Mutations in a nanobody against a DUF3168 domain-containing protein

The nanobody covers a strand-rich face of its target, together with the loops along the edge of that face. Aromatic and aliphatic side chains line much of this surface, while acidic residues cluster in the loops and dot the strands. A binder here has to satisfy both greasy and negatively charged ground. The target is a DUF3168 domain-containing protein from Rhizobiaceae, and the sequence shown may be one domain of it.

Target sequence: MSVSVSLQDLVLDLLKSARAVSDIVNGRIIDGPDEDTTFPFISFGPDDSVRDDAECIPGRRQTMQLDCWSRDQGKLWPCKRLVDAVVGALHEAEGELSVGALASLRVVLARTFLDGDGKTAHGVVQVTATVEEPVE
Starting nanobody sequence: EVQLVESGGGLVQPGGSLRLSCTTSTSSFSLYAMGWYRQAPGKQRELVASIWYKGFKIYADSMKGRFTISRDNARNTVFLEMNNLTTEDTAVYYCNAKRFLIFRGEVSYWGQGTQVTVSS

Residues are numbered sequentially along each chain, so the nanobody numbers do not follow an antibody numbering scheme. The structures are models, and the verdicts below rest on predicted interface scores, not on measured affinities; whether any mutant really binds is unknown.

In the starting model, CDR2 of the nanobody did much of the work. Its F56 sat among P33, F39, F41 and W69 of the target, W52 lay against target W69 and H122, and Y53 touched G45 and P46 while hydrogen bonding to Q65. K54 formed a salt bridge with target D31, and I58 met W69, D115 and D117. In CDR3, F100 lay against target F113 and V124 and its backbone hydrogen bonded to Q126, while I102 touched V108 and F103 touched D53. L31 of CDR1 covered target P46 and D48. Two framework residues joined in: L47 against G116 and D117, and D61 in a salt bridge with K119.

1. The first mutation was F100L, in CDR3. The mutant was inferior to the starting design by the score, so F100 stayed. The phenylalanine had rested on target F113 and V124, with its backbone hydrogen bonded to Q126; the model could not place L100 with confidence. Leucine is also hydrophobic, but it is smaller and has no aromatic ring, which may be why it was a poor substitute beside F113.

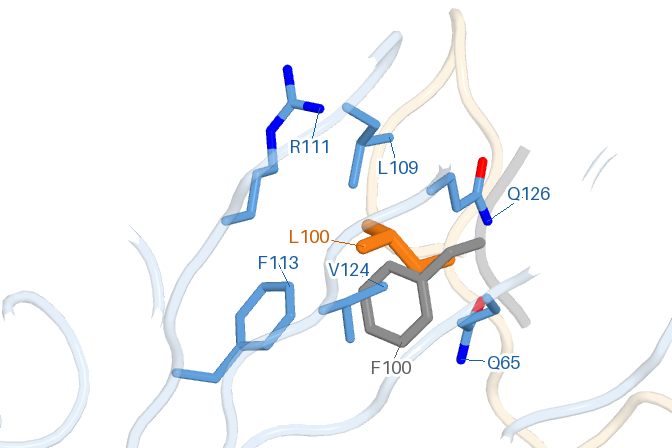
Close-up of F100L, with the old side chain in gray, the new one in orange and target residues including F113, V124 and Q126 in blue. The close-ups each come from a single predicted structure, whose polar contacts are dashed; the text goes by what most predictions agree on, which may be fewer bonds.

2. K54D reversed the charge at a CDR2 position. The modelled interaction became much weaker, and the mutation was dropped. K54 had paired with target D31 in a salt bridge, whereas D54 had no reliable placement. The likely reason is charge: an aspartate facing D31 sets negative against negative.

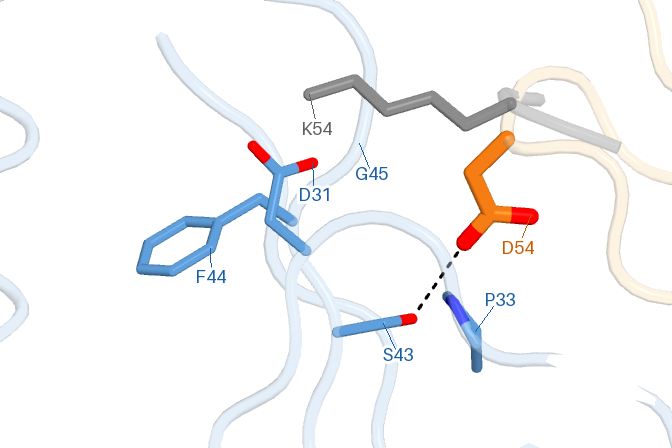
Close-up of K54D, with target residues D31, P33, S43, F44 and G45.

3. I102P changed a CDR3 residue that touched target V108. This mutant was far superior by the score and became the working design, so P102 was carried forward. The proline itself met target Q126 instead of V108. Its neighbor F103 moved as well, leaving the acidic D53 and settling against V108. Trading an acidic partner for a hydrophobic one suits a phenylalanine and may have helped, though these few contacts do not fully account for so large a gain.

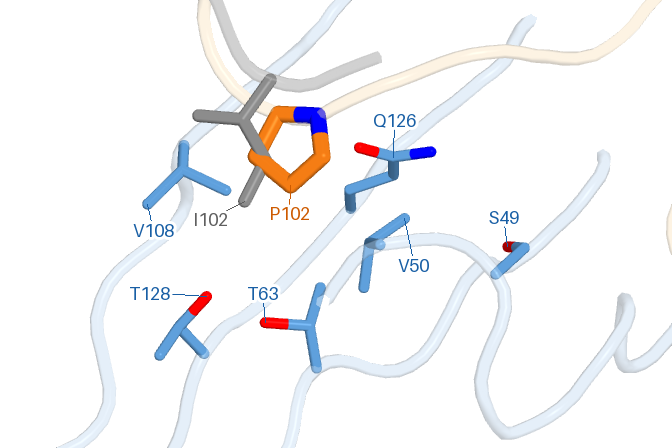
Close-up of I102P, with target residues T63, V108 and Q126 among those drawn.

4. P102M put a long, flexible hydrophobic side chain at the same CDR3 position. It was far inferior to the working design, and P102 was kept. M102 left target Q126 and lay against V108, while F103 lost its own contact with V108. The longer methionine may have displaced the aromatic ring from that spot.

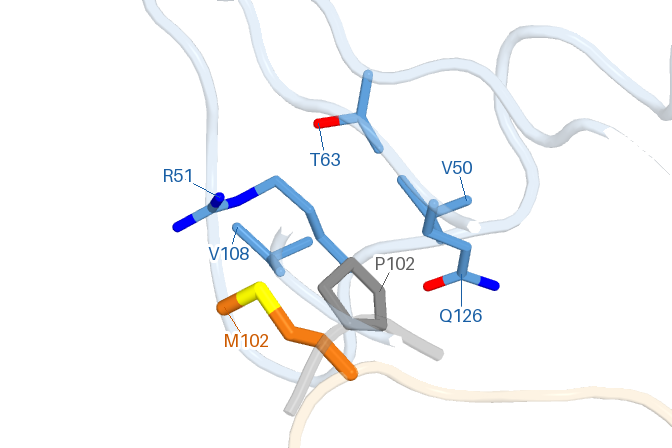
Close-up of P102M, with target residues T63, V108 and Q126 among those drawn.

5. L31F enlarged the CDR1 residue resting on target P46 and D48. The score barely moved, and the working design was left unchanged. F31 touched the same two residues as L31 had. Both side chains are hydrophobic, so the added ring seems to have brought little that was new.

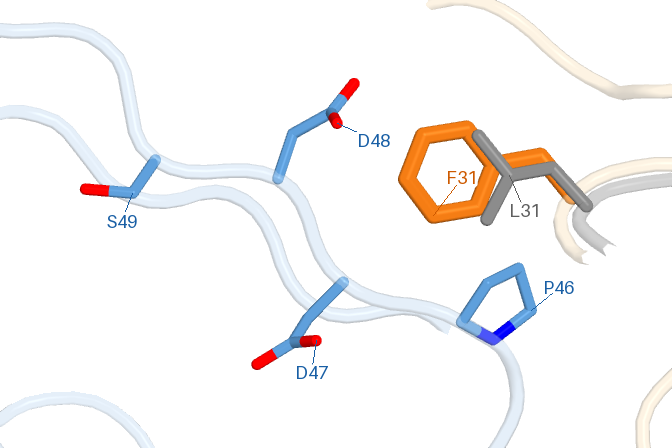
Close-up of L31F, with target residues P46, D47, D48 and S49.

6. Two CDR2 mutations came together here, F56D + Y59K. The modelled interaction was far weaker, and neither was kept. F56 had been surrounded by target P33, D34, F39, F41 and W69, while Y59 had only grazed E35 and D117. Neither D56 nor K59 was confidently placed. A charged aspartate is an unlikely partner for so aromatic a pocket, but the pair was tested as one, so the loss cannot be divided between them.

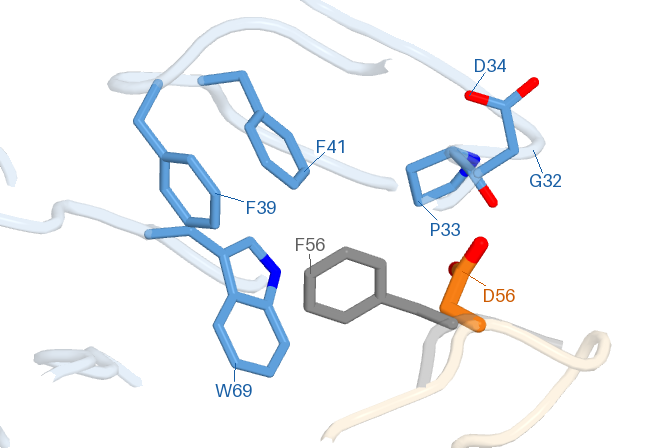
Close-up of F56D, the variant laid onto the earlier design's pose, with target residues P33, F39, F41 and W69 among those drawn.

7. F100L was tried again, this time with P102 in place. It was far inferior to the working design, and F100 remained. Here L100 did find a position: it still touched target F113 and V124, and its backbone still hydrogen bonded to Q126. What disappeared was the contact with L109, along with the neighboring contact between F103 and V108. The smaller leucine probably fills this hydrophobic patch less well, and keeping the backbone hydrogen bond did not rescue the score.

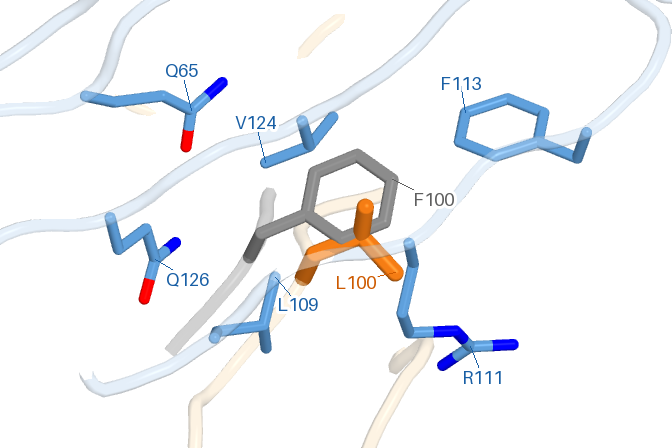
Close-up of F100L in the P102 background, with target residues L109, F113, V124 and Q126 among those drawn.

8. P102T + G105F altered two CDR3 positions at once. The double mutant was inferior by the score, and the working design stood. T102 made only slight contact with target T63 and Q126, where P102 had rested firmly on Q126. At the other site, G105 had brushed L109 and R111, and the bulky F105 now lay against R111. The new aromatic contact did not make up the difference, but the model cannot say which mutation did the harm.

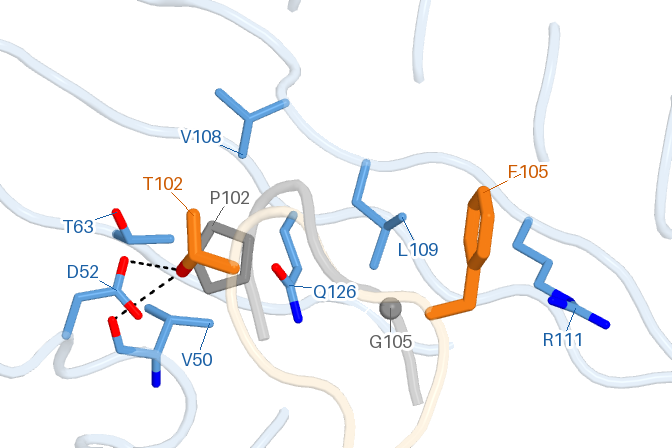
Close-up of P102T and G105F, with target residues T63, V108, L109, R111 and Q126 among those drawn.

9. L31K + W52T paired a new charge in CDR1 with a smaller side chain in CDR2. The mutant scored about level with the working design, and neither mutation was carried forward. K31 kept its contact with target P46 and formed salt bridges with D48 and D52. T52 still touched W69 but no longer reached H122, and P102 gained a contact with T63. The new charge pairing may have offset the smaller side chain at position 52, although the separate effects are unknown.

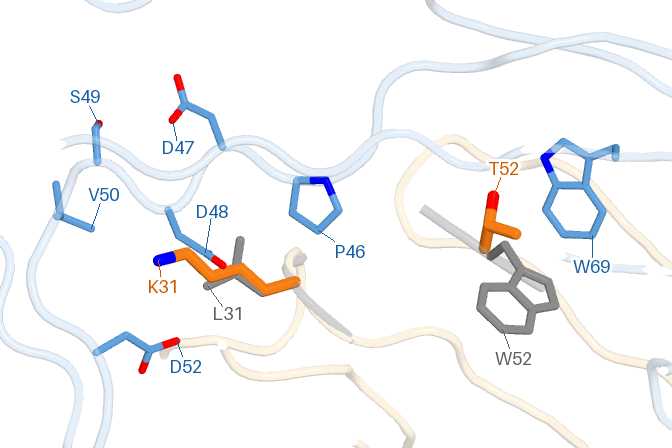
Close-up of L31K and W52T, with target residues P46, D48, D52 and W69 among those drawn.

10. F56K + P102S touched CDR2 and CDR3 together. The result was far inferior by the score, and both original residues stayed. F56 had sat in the pocket of target P33, D34, F39, F41 and W69, and P102 had rested on Q126; neither replacement had a trustworthy position in the model. Lysine's charge is a poor match for a mostly aromatic pocket, yet serine's share of the loss remains unknown.

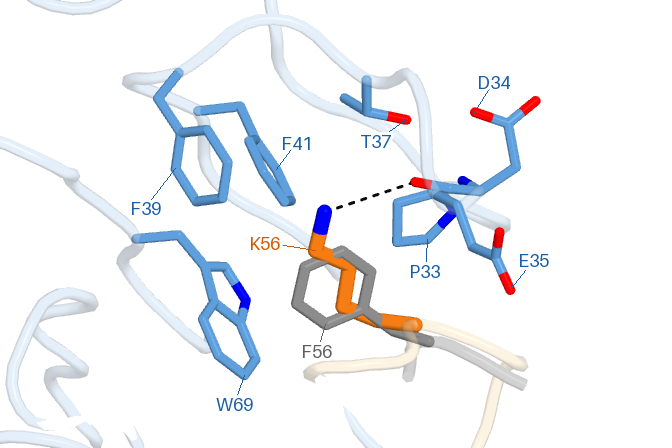
Close-up of F56K, with target residues P33, D34, F39, F41 and W69 among those drawn.

11. P102L brought another hydrophobic side chain to the CDR3 position. The modelled interaction weakened greatly, and P102 was retained. L102 swapped target Q126 for V108, and F103 lost its hold on V108, the same exchange seen with methionine. Y59 gained a contact with E35, which did not compensate. As before, the new side chain may have taken the place F103 needed.

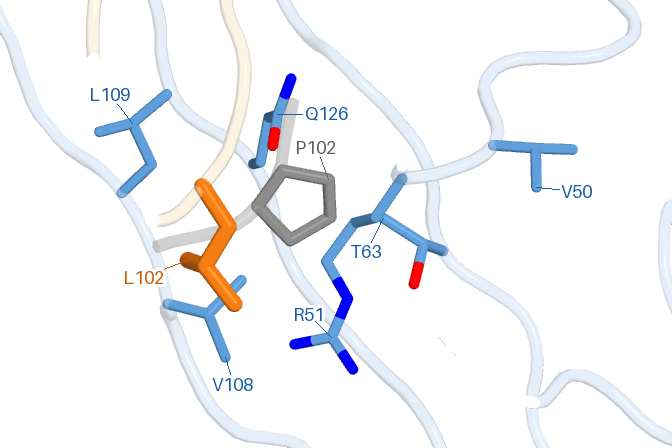
Close-up of P102L, with target residues T63, V108, L109 and Q126 among those drawn.

12. W52E + Y53H replaced two neighboring aromatic residues in CDR2. The double mutant was superior by the score and became the working design, carrying both mutations forward. E52 kept contact with target W69 but lost H122, and it came close to D67, which has the same charge. H53 still touched G45 and P46, without the hydrogen bond that Y53 had made to Q65. On paper these contacts look poorer, so they do not explain the gain, and this trial alone cannot show which mutation produced it.

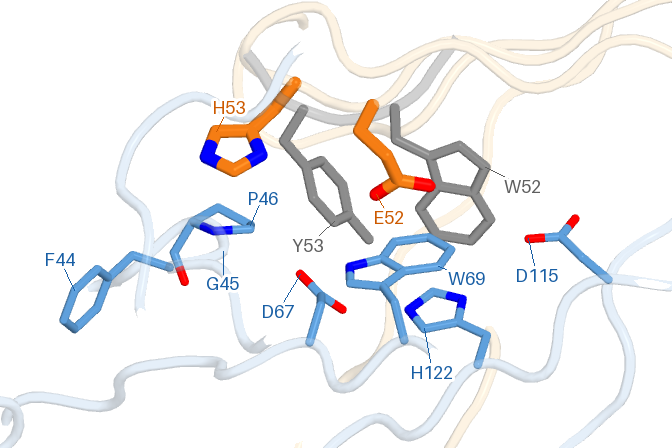
Close-up of Y53H and W52E, with target residues G45, P46, D67, W69 and H122 among those drawn.

13. L31A cut the CDR1 side chain down to a methyl group. The score stayed essentially where it was, and L31 remained in the working design. L31 had been resting on target P46, and the smaller A31 only just reached it. That contact appears to contribute little to the predicted strength.

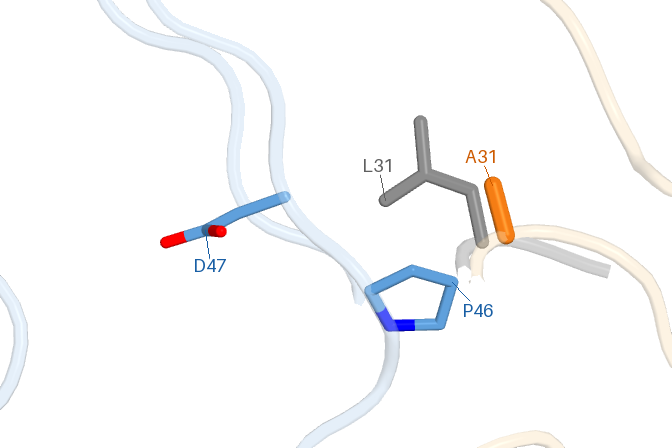
Close-up of L31A, with target residues P46 and D47.

14. F56Y added a hydroxyl group to the CDR2 phenylalanine. This mutant was inferior by the score, and F56 stayed. Y56 still touched target P33, D34, F41 and W69 but lost F39. The added polar group may fit less comfortably in such a hydrophobic pocket, even though the aromatic ring was preserved.

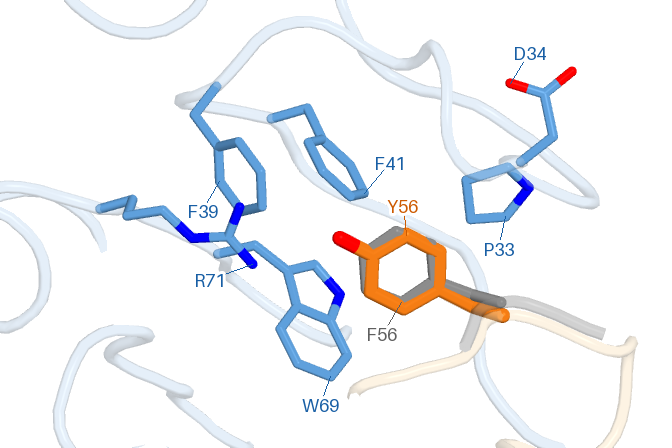
Close-up of F56Y, with target residues P33, D34, F39, F41 and W69 among those drawn.

15. K54N exchanged a charged CDR2 side chain for a shorter, neutral polar one. The modelled interaction became stronger, and N54 entered the working design. K54 had touched target D31 and G32 and held a salt bridge with D31; N54 gave these up and rested on P33. Losing a salt bridge would normally be expected to hurt, so the contacts leave this improvement unexplained. They do show that the predicted gain did not depend on that charge pair.

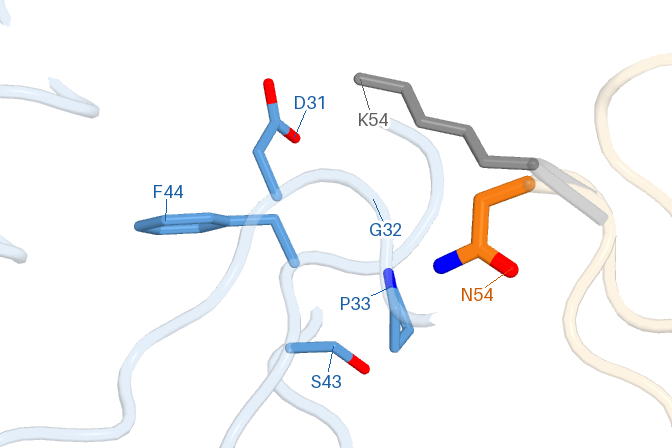
Close-up of K54N, with target residues D31, G32, P33, S43 and F44.

16. N54W placed a large aromatic side chain at the same CDR2 position. It was far inferior to the working design, and N54 was kept. N54 had rested on target P33, while W54 could not be positioned with confidence. Tryptophan's bulk is the plainest suspect.

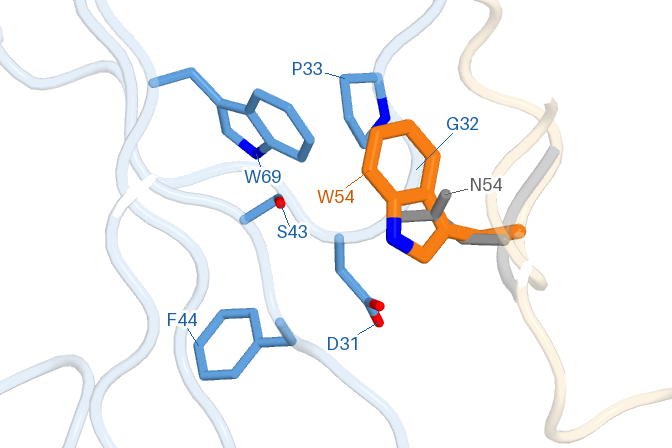
Close-up of N54W, with target residues D31, P33, F44 and W69 among those drawn.

17. L31K + F100Y joined a CDR1 mutation to one in CDR3. The pair scored far below the working design, and both were discarded. L31 had touched target P46; F100 had covered L109, F113 and V124 while its backbone hydrogen bonded to Q126. Neither new residue had a dependable position. Tyrosine's hydroxyl may be unwelcome on that hydrophobic patch, but the two mutations were not separated.

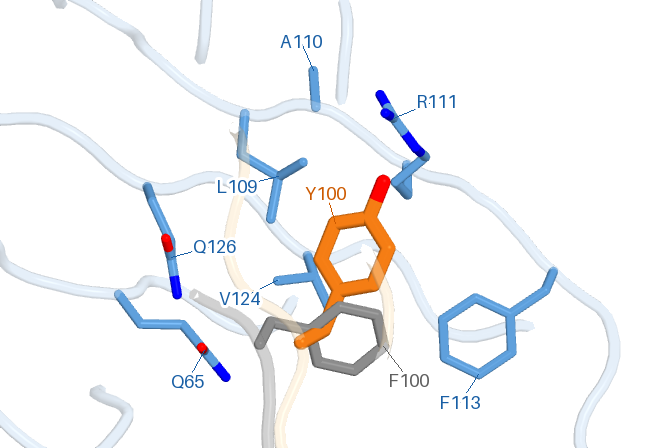
Close-up of F100Y, the variant laid onto the earlier design's pose, with target residues L109, F113, V124 and Q126 among those drawn.

18. H53Y restored the starting tyrosine in CDR2, now beside E52 and N54. The mutant was inferior by the score, and H53 was retained. Both residues touched target G45 and P46. The histidine side chain had hydrogen bonded to the backbone of F44, whereas Y53 hydrogen bonded to D67 instead. One hydrogen bond replaced another, so the contacts give no clear reason for the drop, but in this setting the prediction favored histidine.

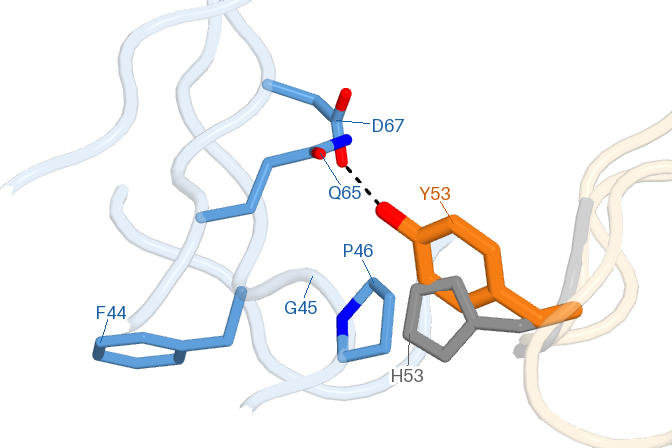
Close-up of H53Y, with target residues F44, G45, P46, Q65 and D67.

The best design was therefore the one carrying W52E, Y53H, K54N and I102P, and its predicted score was far superior to that of the start. Its interface was modelled with confidence.

Best nanobody sequence: EVQLVESGGGLVQPGGSLRLSCTTSTSSFSLYAMGWYRQAPGKQRELVASIEHNGFKIYADSMKGRFTISRDNARNTVFLEMNNLTTEDTAVYYCNAKRFLPFRGEVSYWGQGTQVTVSS

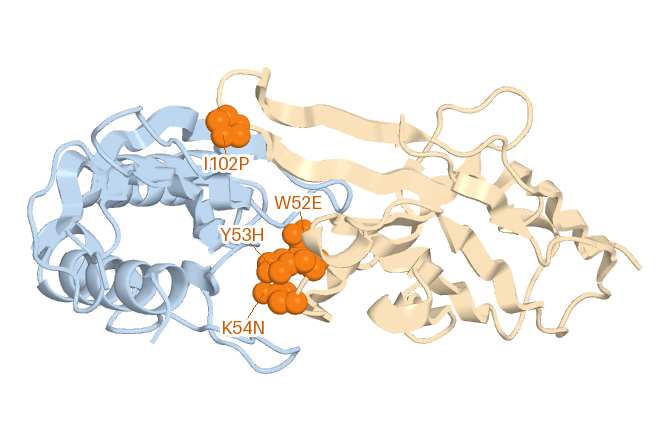
The whole complex, with the target in pale blue, the nanobody in pale orange and the side chains that differ from the start as orange spheres.

What this target wants from a binder, as far as the predictions go, is first of all two well-seated phenylalanines. At position 56, the pocket formed by target P33, F39, F41 and W69 favored phenylalanine over tyrosine; aspartate and lysine also appeared only in much weaker mutants, though always with a second mutation. At position 100, the patch of L109, F113 and V124 favored phenylalanine over leucine in two backgrounds. Tyrosine there was tested only alongside L31K, so the case against it is suggestive.

Position 102 favored proline. Isoleucine, methionine and leucine were all far inferior, and the last two cost F103 its contact with V108. Threonine and serine also fared badly, but only in combinations. Position 54 favored a compact, neutral asparagine: aspartate and tryptophan are best avoided, and lysine's salt bridge with D31 was not essential.

Position 53 favored histidine over tyrosine once E52 and N54 were present. Glutamate at 52 came in with that histidine and was never tested alone, so its value is uncertain, particularly so near D67. Position 31 was forgiving: leucine, phenylalanine and alanine scored alike, and lysine's effect was never isolated. L47, I58 and D61 kept their contacts but were not mutated, so their importance remains an assumption. The broad lesson is to protect the aromatic anchors, keep negative charge away from D31, and not judge a mutation by its contacts alone.